# Tuning an antibody against a Streptomycetaceae tetratricopeptide repeat protein

The target, a tetratricopeptide repeat protein from Streptomycetaceae: MLQPLLDDHGDDLNVRRLAARAYFTSAQLGRARQALEQLVTDLPDDSYLRLMLGRTLQRLSLHEQAAPHLKVAAAMTPEFA

The starting antibody Fv, its heavy (HC) and light (LC) chains each numbered sequentially: VH: EVQLVQSGAEVKKPGASVKVSCKASGYTFTSYYIHWVRQAPGQGLEWMGRINPKDGGTNYAQKFQGRVTMTRDTSISTAYMELSRLRSDDTAVYYCARLRFDYWGQGTLVTVSS VL: QSVLTQPPSVSEAPRQRVTISCSGSSSNIGAMLVHWYQQLPGKAPKLLIYYNNKRAAGVSDRFSGSKSGTSASLAISGLQSEDEADYYCAAYDVSLNLWVFGGGTKLTVL

Predicted structure:
Amino acid sequence: MLQPLLDDHGDDLNVRRLAARAYFTSAQLGRARQALEQLVTDLPDDSYLRLMLGRTLQRLSLHEQAAPHLKVAAAMTPEFA
Amino acid sequence: EVQLVQSGAEVKKPGASVKVSCKASGYTFTSYYIHWVRQAPGQGLEWMGRINPKDGGTNYAQKFQGRVTMTRDTSISTAYMELSRLRSDDTAVYYCARLRFDYWGQGTLVTVSS
Amino acid sequence: QSVLTQPPSVSEAPRQRVTISCSGSSSNIGAMLVHWYQQLPGKAPKLLIYYNNKRAAGVSDRFSGSKSGTSASLAISGLQSEDEADYYCAAYDVSLNLWVFGGGTKLTVL
């Protein structure tokens, strides 16, 4: 479902945010990770994207990789701690 | 075709302010961050900050905090960067760039001389 | 001093291969994906490589990027005179909370 939308609007941040959340909530963690790594690179000061990437990495049992993103997210938005 | 068109060159005295405009076309303006990057003559690229045109939210490099203001007018798809209390080492070409710096404006030379 | 360190210049003969290094730290290249830009004389920078190794639209496959640890590399094969330019790496630094560009590398094709 999301792939045709991405094919038509692949650089639109709203579409990319939607796709990343859909992958995360449907437990497509590999796709979520890839989408979020790119989004975090493009929007590195977005604390919610950092949180989502950190949580995705945690669900993949990549805890050392998750920690820096979760730390930055909490520093920017303390409610995410 | 994505385009970022900047306002023309400016000459300023120390202590003045400058406001550079960046008019975007060819894409949905509110969907992409706009960054401002400057380049002093013969020097490299220096990131100044960015604005999210959707909500006007900004993030500035610490070096420019207190002197830079980034704004936008979504009705005309235009971003602005204003730098105050200019000094001679602010002489540079100022660029706007989209998102991951994938499209750049043509640059605006700002010369600060006494 | 630039946070991301590049050689100030490199040179190589036409049709040969050159690499341009970009050395950073765990807070930038080690944590974030790397982009590369070409700046022709008198022109704005142009995106070449993003997300470490993806070529931007219209960029020749003679250009490639890679990342290892806290360092990144841009490789240009089949050098042509039109490749003479300044090249910059870029990454976000999570400790400084800002984008950093390398100091730039001037490429000369002899």
């Amino acid at each position: 479902m999301l792939q045709p939308l991405l094919d038509d609007h692949g650089d639109d941040l709203n579409v990319r945010r939607l796709a990343a959340r859909a992958y995360f909530t449907s437990a497509q963690l590999g796709r979520a990770r890839q989408a979020l790594e790119q989004l975090v690179t493009d929007l590195p000061d977005d604390s919610y994207l950092r949180l989502m990437l950190g949580r995705t990495l945690q669900r993949l049992s990549l805890h050392e990789q998750a920690a820096p993103h979760l730390k930055v997210a909490a520093a920017m938005t303390p409610e995410f701690a | 075709e994505v385009q970022l068109v900047q306002s023309g060159a400016e000459v300023k005295k120390p202590g003045a302010s400058v406001k550079v405009s960046c008019k975007a076309s060819g894409y949905t303006f509110t969907s992409y961050y706009i960054h401002w990057v400057r380049q002093a003559p013969g020097q490299g690229l220096e990131w100044m900050g960015r604005i999210n045109p959707k909500d006007g939210g900004t993030n500035y490099a610490q070096k420019f905090q207190g002197r830079v203001t980034m704004t936008r007018d979504t009705s005309i798809s235009t971003a602005y960067m204003e730098l105050s209390r200019l000094r001679s080492d602010d002489t540079a070409v100022y660029y706007c760039a989209r998102l991951r710096f994938d499209y750049w404006g043509q640059g605006t030379l700002v010369t600060v001389s006494s | 001093q630039s946070v991301l360190t590049q050689p100030p210049s490199v040179s190589e003969a036409p049709r040969q291969r050159v690499t341009i290094s970009c050395s950073g730290s765990s807070s930038n290249i080690g944590a974030m994906l790397v982009h590369w830009y070409q700046q022709l004389p008198g022109k704005a920078p142009k995106l070449l490589i993003y997300y470490n190794n993806k070529r931007a639209a219209g960029v020749s496959d003679r250009f490639s990027g890679s990342k290892s640890g806290t360092s990144a590399s841009l490789a240009i094969s089949g050098l042509q005179s039109e490749d003479e330019a300044d090249y910059y790496c870029a990454a976000y630094d999570v400790s400084l909370n800002l984008w950093v560009f390398g100091g730039g590398t001037k490429l000369t094709v002899l």

All structures here, and all effects on binding, are computed rather than measured.

## Step 1: HC 32, 59, 100 and LC 94

Does HC Tyr32→Arg/Asn59→Ile/Arg100→Gly with LC Val94→Pro help or harm predicted binding? It harms it. HC Tyr32's hydrogen bonds to the backbone of target Asp11 and Asp12 disappear, as do HC Asn59's bond to target Asp45 and HC Arg100's salt bridges to target Asp11 and Asp42. LC Pro94 gains packing on target Arg50 and Val72, and the binder shifts. Stripping partners from acidic residues is plausibly costly, though no single swap can be blamed.

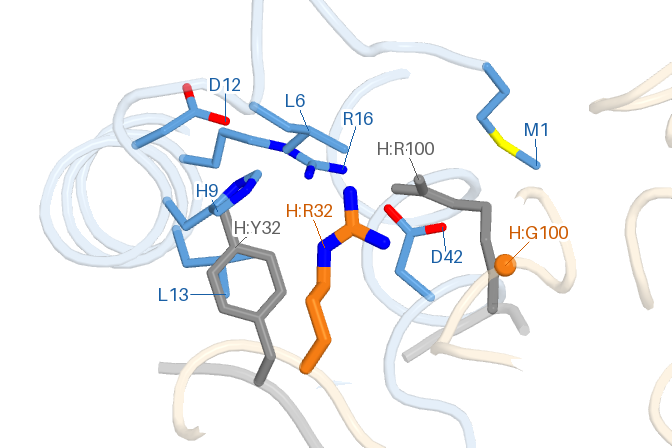
HC Tyr32→Arg/Arg100→Gly near target Asp12, Arg16 and Asp42, with old side chains gray, new ones orange and target residues blue. Only one of the repeated predictions is pictured each time, with dashes for its possible hydrogen bonds; the discussion ignores those that don't recur across predictions.

## Step 2: LC 97

Is LC Asn97→Leu neutral for modelled binding? Yes, essentially. Asparagine makes no lasting contact and leucine only grazes target Met76, so this position seems peripheral. The starting design remains the running best.

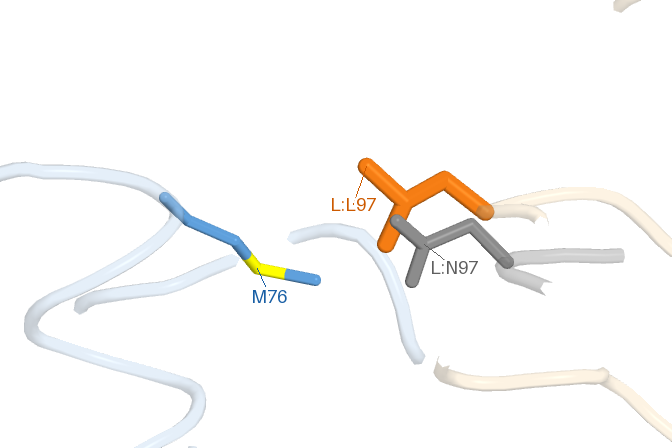
LC Asn97→Leu beside target Met76.

## Step 3: HC 33

Does HC Tyr33→Gln leave predicted affinity unchanged? No, it rises, and the swap is kept. Both side chains rest on target Leu43, so the local contact explains little. The slimmer glutamine may let the light chain settle: LC Leu33 gains packing on target Glu37 and a backbone hydrogen bond to target Thr41, although HC Tyr32 loses its bond to target Asp12.

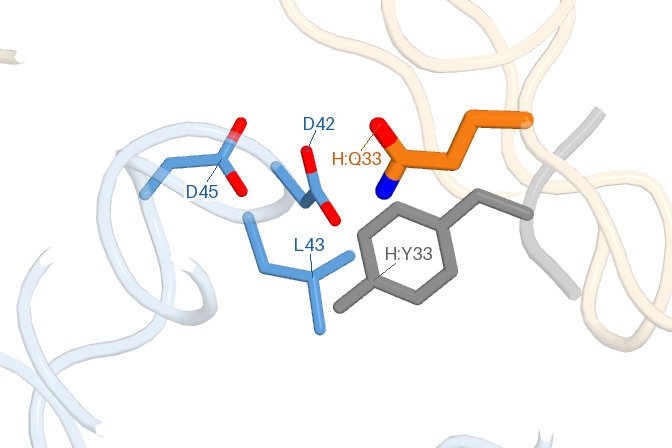
HC Tyr33→Gln with target Asp42, Leu43 and Asp45.

## Step 4: HC 59, 99, 100 and LC 92

Would HC Asn59→Ile/Leu99→Glu/Arg100→Phe with LC Tyr92→Phe be expected to bind less well than the running best? Yes, far less well. No reliable placement emerges, so only the old contacts offer clues. The swaps remove polar partners of target Asp11, Asp42 and Asp45, and put a negative charge where HC Leu99 lay against target Asp42, which could repel it.

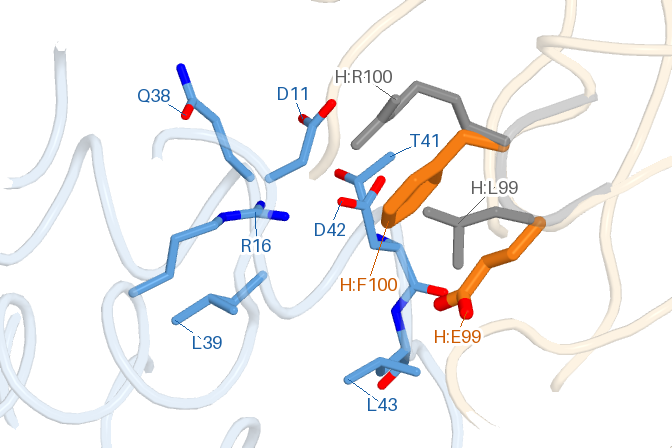
HC Arg100→Phe/Leu99→Glu overlaid on the earlier pose, near target Asp11, Arg16 and Asp42.

## Step 5: LC 31 and 32

Does LC Ala31→Tyr/Met32→Phe compromise predicted binding? No, it improves it, and both swaps carry forward. Where alanine only brushed target His69, tyrosine lies against target Pro68. Phenylalanine keeps methionine's contact with target Val40 and adds target Pro44 and Arg50. Together, the larger side chains probably bury more of this surface.

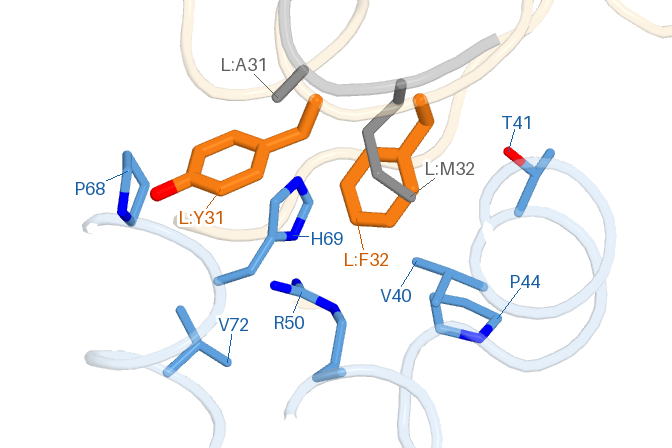
LC Met32→Phe/Ala31→Tyr among target Val40, Pro44, Arg50 and Pro68.

## Step 6: LC 33

Is modelled binding better after LC Leu33→Ile? No, it is worse. Leucine touches target Glu37, Gln38 and Thr41, and its backbone bonds to that threonine. Isoleucine retains only the packing on target Thr41, and LC Phe32 leaves target Val40. Branching nearer the backbone apparently fits this helix poorly, despite new heavy-chain hydrogen bonds to target Asn14.

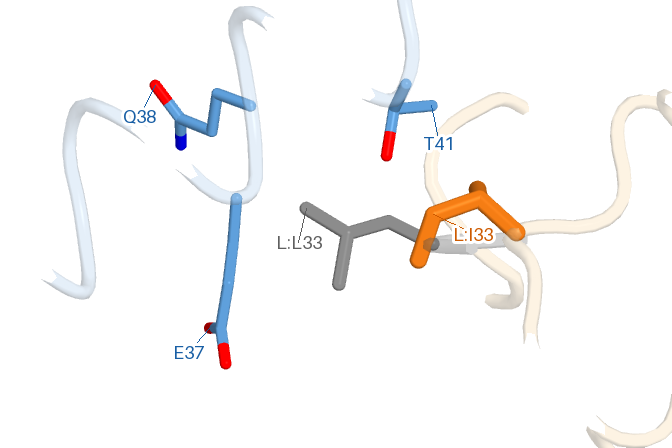
LC Leu33→Ile against target Glu37, Gln38 and Thr41.

## Step 7: LC 51

Does LC Tyr51→Leu help or harm computed binding? It harms it greatly. Tyrosine hydrogen-bonds to target Arg16 and Asp42 while packing on target Gln38 and Asp42. Leucine, with no hydroxyl, meets only target Thr41. The binder moves and HC Arg100 loses its salt bridge to target Asp11, suggesting that tyrosine anchors the arrangement.

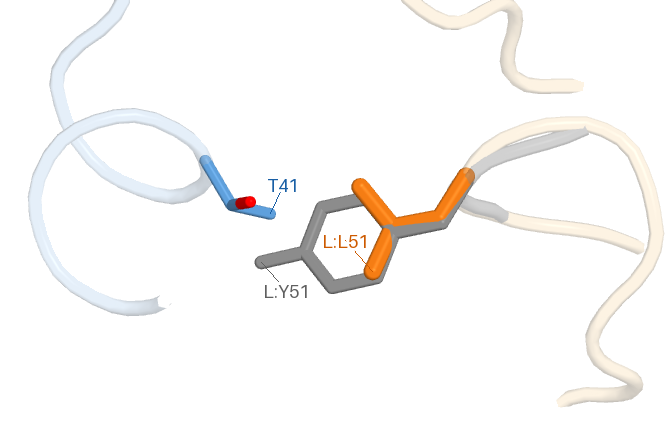
LC Tyr51→Leu near target Thr41, with the old binder overlaid on the new pose.

## Step 8: HC 31, 59 and LC 31, 33

Is HC Ser31→Phe/Asn59→Leu with LC Tyr31→His/Leu33→Asn neutral in the predictions? No, it is strongly detrimental. HC Phe31 gains contacts with target Asp11, Asp12 and Leu13, but HC Leu59 cannot hydrogen-bond to target Asp45. LC His31 leaves target Pro68, and LC Asn33 scarcely reaches target Thr41. These combined losses seem to outweigh the gain.

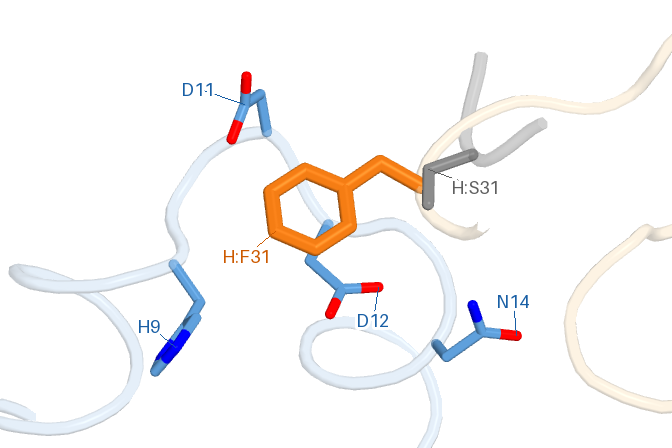
HC Ser31→Phe near target Asp11, Asp12 and Asn14.

## Step 9: HC 100 and LC 31, 32, 98

Does HC Arg100→Tyr with LC Tyr31→Trp/Phe32→Leu/Leu98→Ile leave predicted affinity intact? Yes, roughly, and the running best stands. HC Tyr100 replaces the salt bridges with a hydrogen bond to target Asp11. LC Trp31 covers target Val40, Pro44 and Arg50, previously met by LC Phe32, while LC Leu32 touches target Glu37 and Val40. LC 98 stays off the interface. Gains and losses may simply cancel.

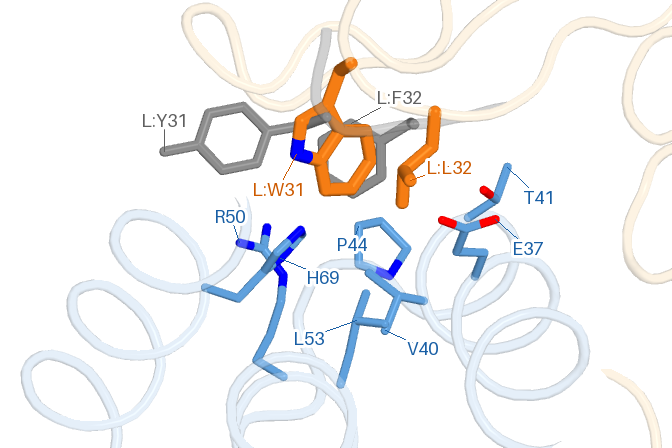
LC Tyr31→Trp/Phe32→Leu among target Glu37, Val40, Pro44 and Arg50.

## Step 10: LC 51

Would LC Tyr51→Gly be expected to bind less well than the running best? Yes, less well. Glycine holds no stable contact, the bonds to target Arg16 and Asp42 vanish, and the binder shifts again. Leucine and glycine both lack tyrosine's reach and hydroxyl, though the contacts do not explain why glycine costs less.

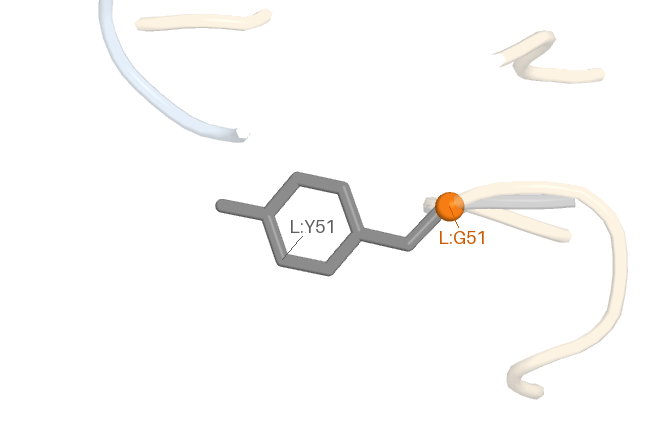
LC Tyr51→Gly, with the old binder overlaid on the new pose and no target residue close enough to draw.

## Step 11: HC 50 and LC 51

Does HC Arg50→Ser with LC Tyr51→Arg compromise modelled binding? Yes, severely, leaving no dependable pose. Serine cannot reproduce the salt bridge to target Asp45, and arginine would put positive charge where tyrosine bonded to target Arg16. Either could contribute.

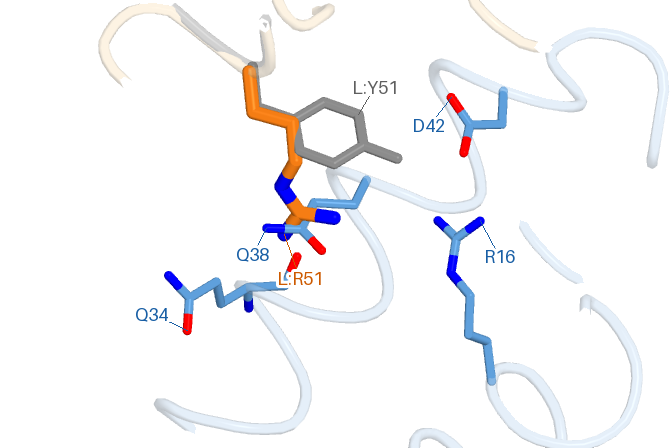
LC Tyr51→Arg overlaid on the earlier pose, near target Arg16, Gln38 and Asp42.

## Step 12: LC 94

Is predicted binding better after LC Val94→Thr? Yes, and this becomes the running best. Valine packs on target Val72, whereas the similarly shaped threonine hydrogen-bonds to target Arg50. That bond seems worth more than the lost packing, which includes LC Phe32's on target Pro44.

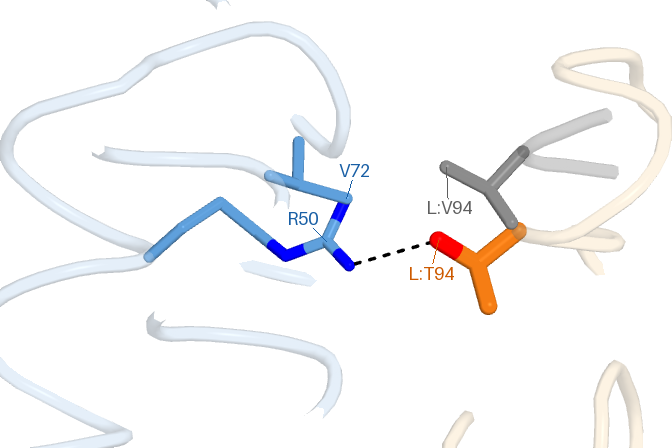
LC Val94→Thr with target Arg50 and Val72.

## Step 13: HC 31, 32, 59 and LC 51

Does HC Ser31→Pro/Tyr32→Trp/Asn59→Tyr with LC Tyr51→Asp help or harm predicted binding? It harms it badly, and no convincing pose results. HC 31 and 32 had only glancing contacts. Likelier causes are replacing HC Asn59, which bonded to target Asp45, and putting a short, acidic side chain at LC 51, facing target Asp42.

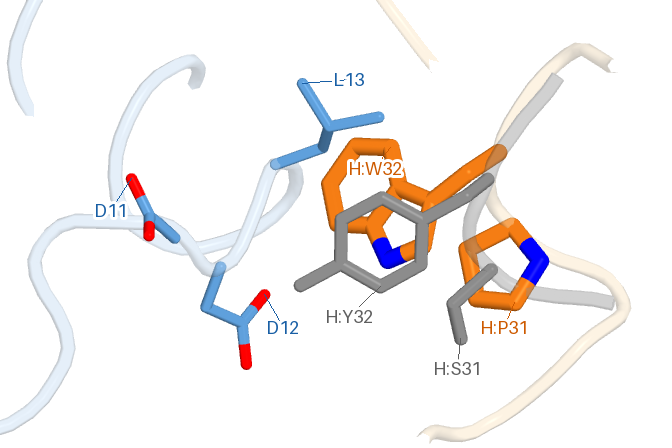
HC Tyr32→Trp/Ser31→Pro overlaid on the earlier pose, near target Asp11, Asp12 and Leu13.

## Step 14: HC 32, 54, 99 and LC 31

Is HC Tyr32→Ser/Lys54→Asn/Leu99→Ile with LC Tyr31→Leu neutral for computed binding? No, it is beneficial, and all four are kept. HC Ile99 adds target Leu43 to the existing contact with target Asp42, while LC Leu31 extends beyond target Pro68 to Gln65 and His69. HC Ser32 and Asn54 make no lasting contact. Broader packing may explain the shared gain, which comes even though HC Arg100 loses its bridge to target Asp11.

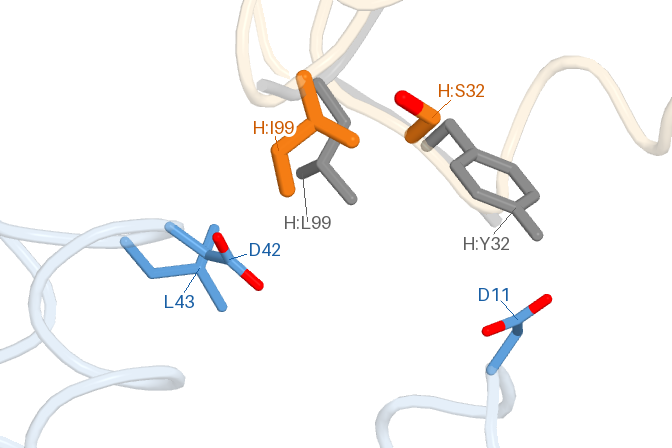
HC Leu99→Ile/Tyr32→Ser near target Asp11, Asp42 and Leu43.

## Step 15: LC 94

Does LC Thr94→Val leave predicted affinity intact? No, it drops, so threonine stays. Valine returns to target Val72 and gives up the hydrogen bond to target Arg50. This mirrors step 12 and supports the value of the hydroxyl.

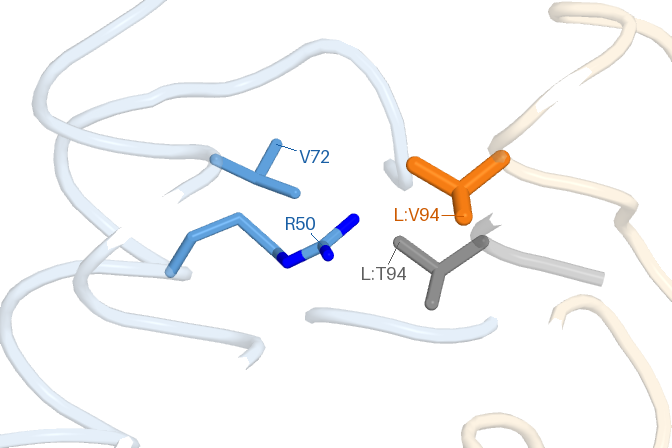
LC Thr94→Val with target Arg50 and Val72.

## Step 16: LC 92

Would LC Tyr92→Arg be expected to bind less well than the running best? Yes, much less well. Arginine keeps tyrosine's packing on target Pro44, bonds to its backbone and touches target Thr41, but brings positive charge near target Arg50. The heavy chain also loses its packing on target Leu43 and a hydrogen bond to target Asp45. Repulsion and these losses probably outweigh new salt bridges to target Asp11.

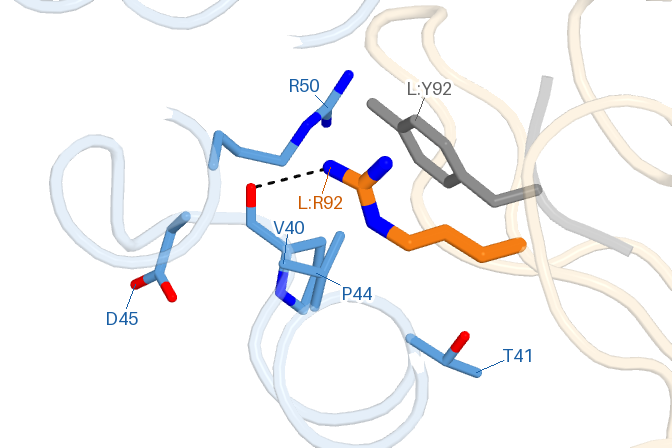
LC Tyr92→Arg among target Thr41, Pro44 and Arg50.

## What this target wants

The overall best comes from step 14 and is predicted to bind far better than the start. It carries HC Tyr32→Ser/Tyr33→Gln/Lys54→Asn/Leu99→Ile and LC Ala31→Leu/Met32→Phe/Val94→Thr.

Its sequence: VH: EVQLVQSGAEVKKPGASVKVSCKASGYTFTSSQIHWVRQAPGQGLEWMGRINPNDGGTNYAQKFQGRVTMTRDTSISTAYMELSRLRSDDTAVYYCARIRFDYWGQGTLVTVSS VL: QSVLTQPPSVSEAPRQRVTISCSGSSSNIGLFLVHWYQQLPGKAPKLLIYYNNKRAAGVSDRFSGSKSGTSASLAISGLQSEDEADYYCAAYDTSLNLWVFGGGTKLTVL

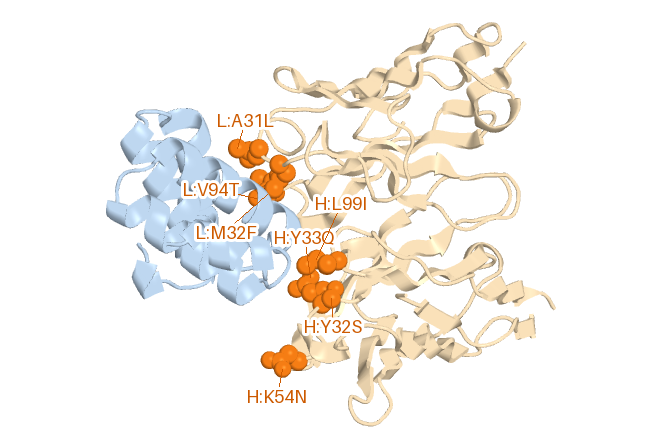
The whole final complex, target pale blue and binder pale orange, with side chains that differ from the start as orange spheres.

The predictions favor a binder centered on the target's Glu37 to Asp45 stretch. Single swaps support tyrosine at LC 51 for target Arg16 and Asp42, leucine at LC 33 along the helix, threonine at LC 94 for target Arg50, and glutamine at HC 33 beside target Leu43. Tyrosine at LC 92 and tryptophan at LC 99 cover target Pro44 and Thr41.

Combined swaps suggest hydrophobic side chains at LC 31, LC 32 and HC 99, for target Pro68, Val40 and Leu43 respectively. They also favor keeping HC Arg50 and Asn59 as polar partners for target Asp45. HC Arg100 pairs with target Asp42, though tyrosine is tolerated there in one combination, and contact with target Asp11 appears dispensable.

The predictions argue against replacing LC Tyr51, using isoleucine at LC 33, or adding positive charge near target Arg50 and, less certainly, negative charge near target Asp42.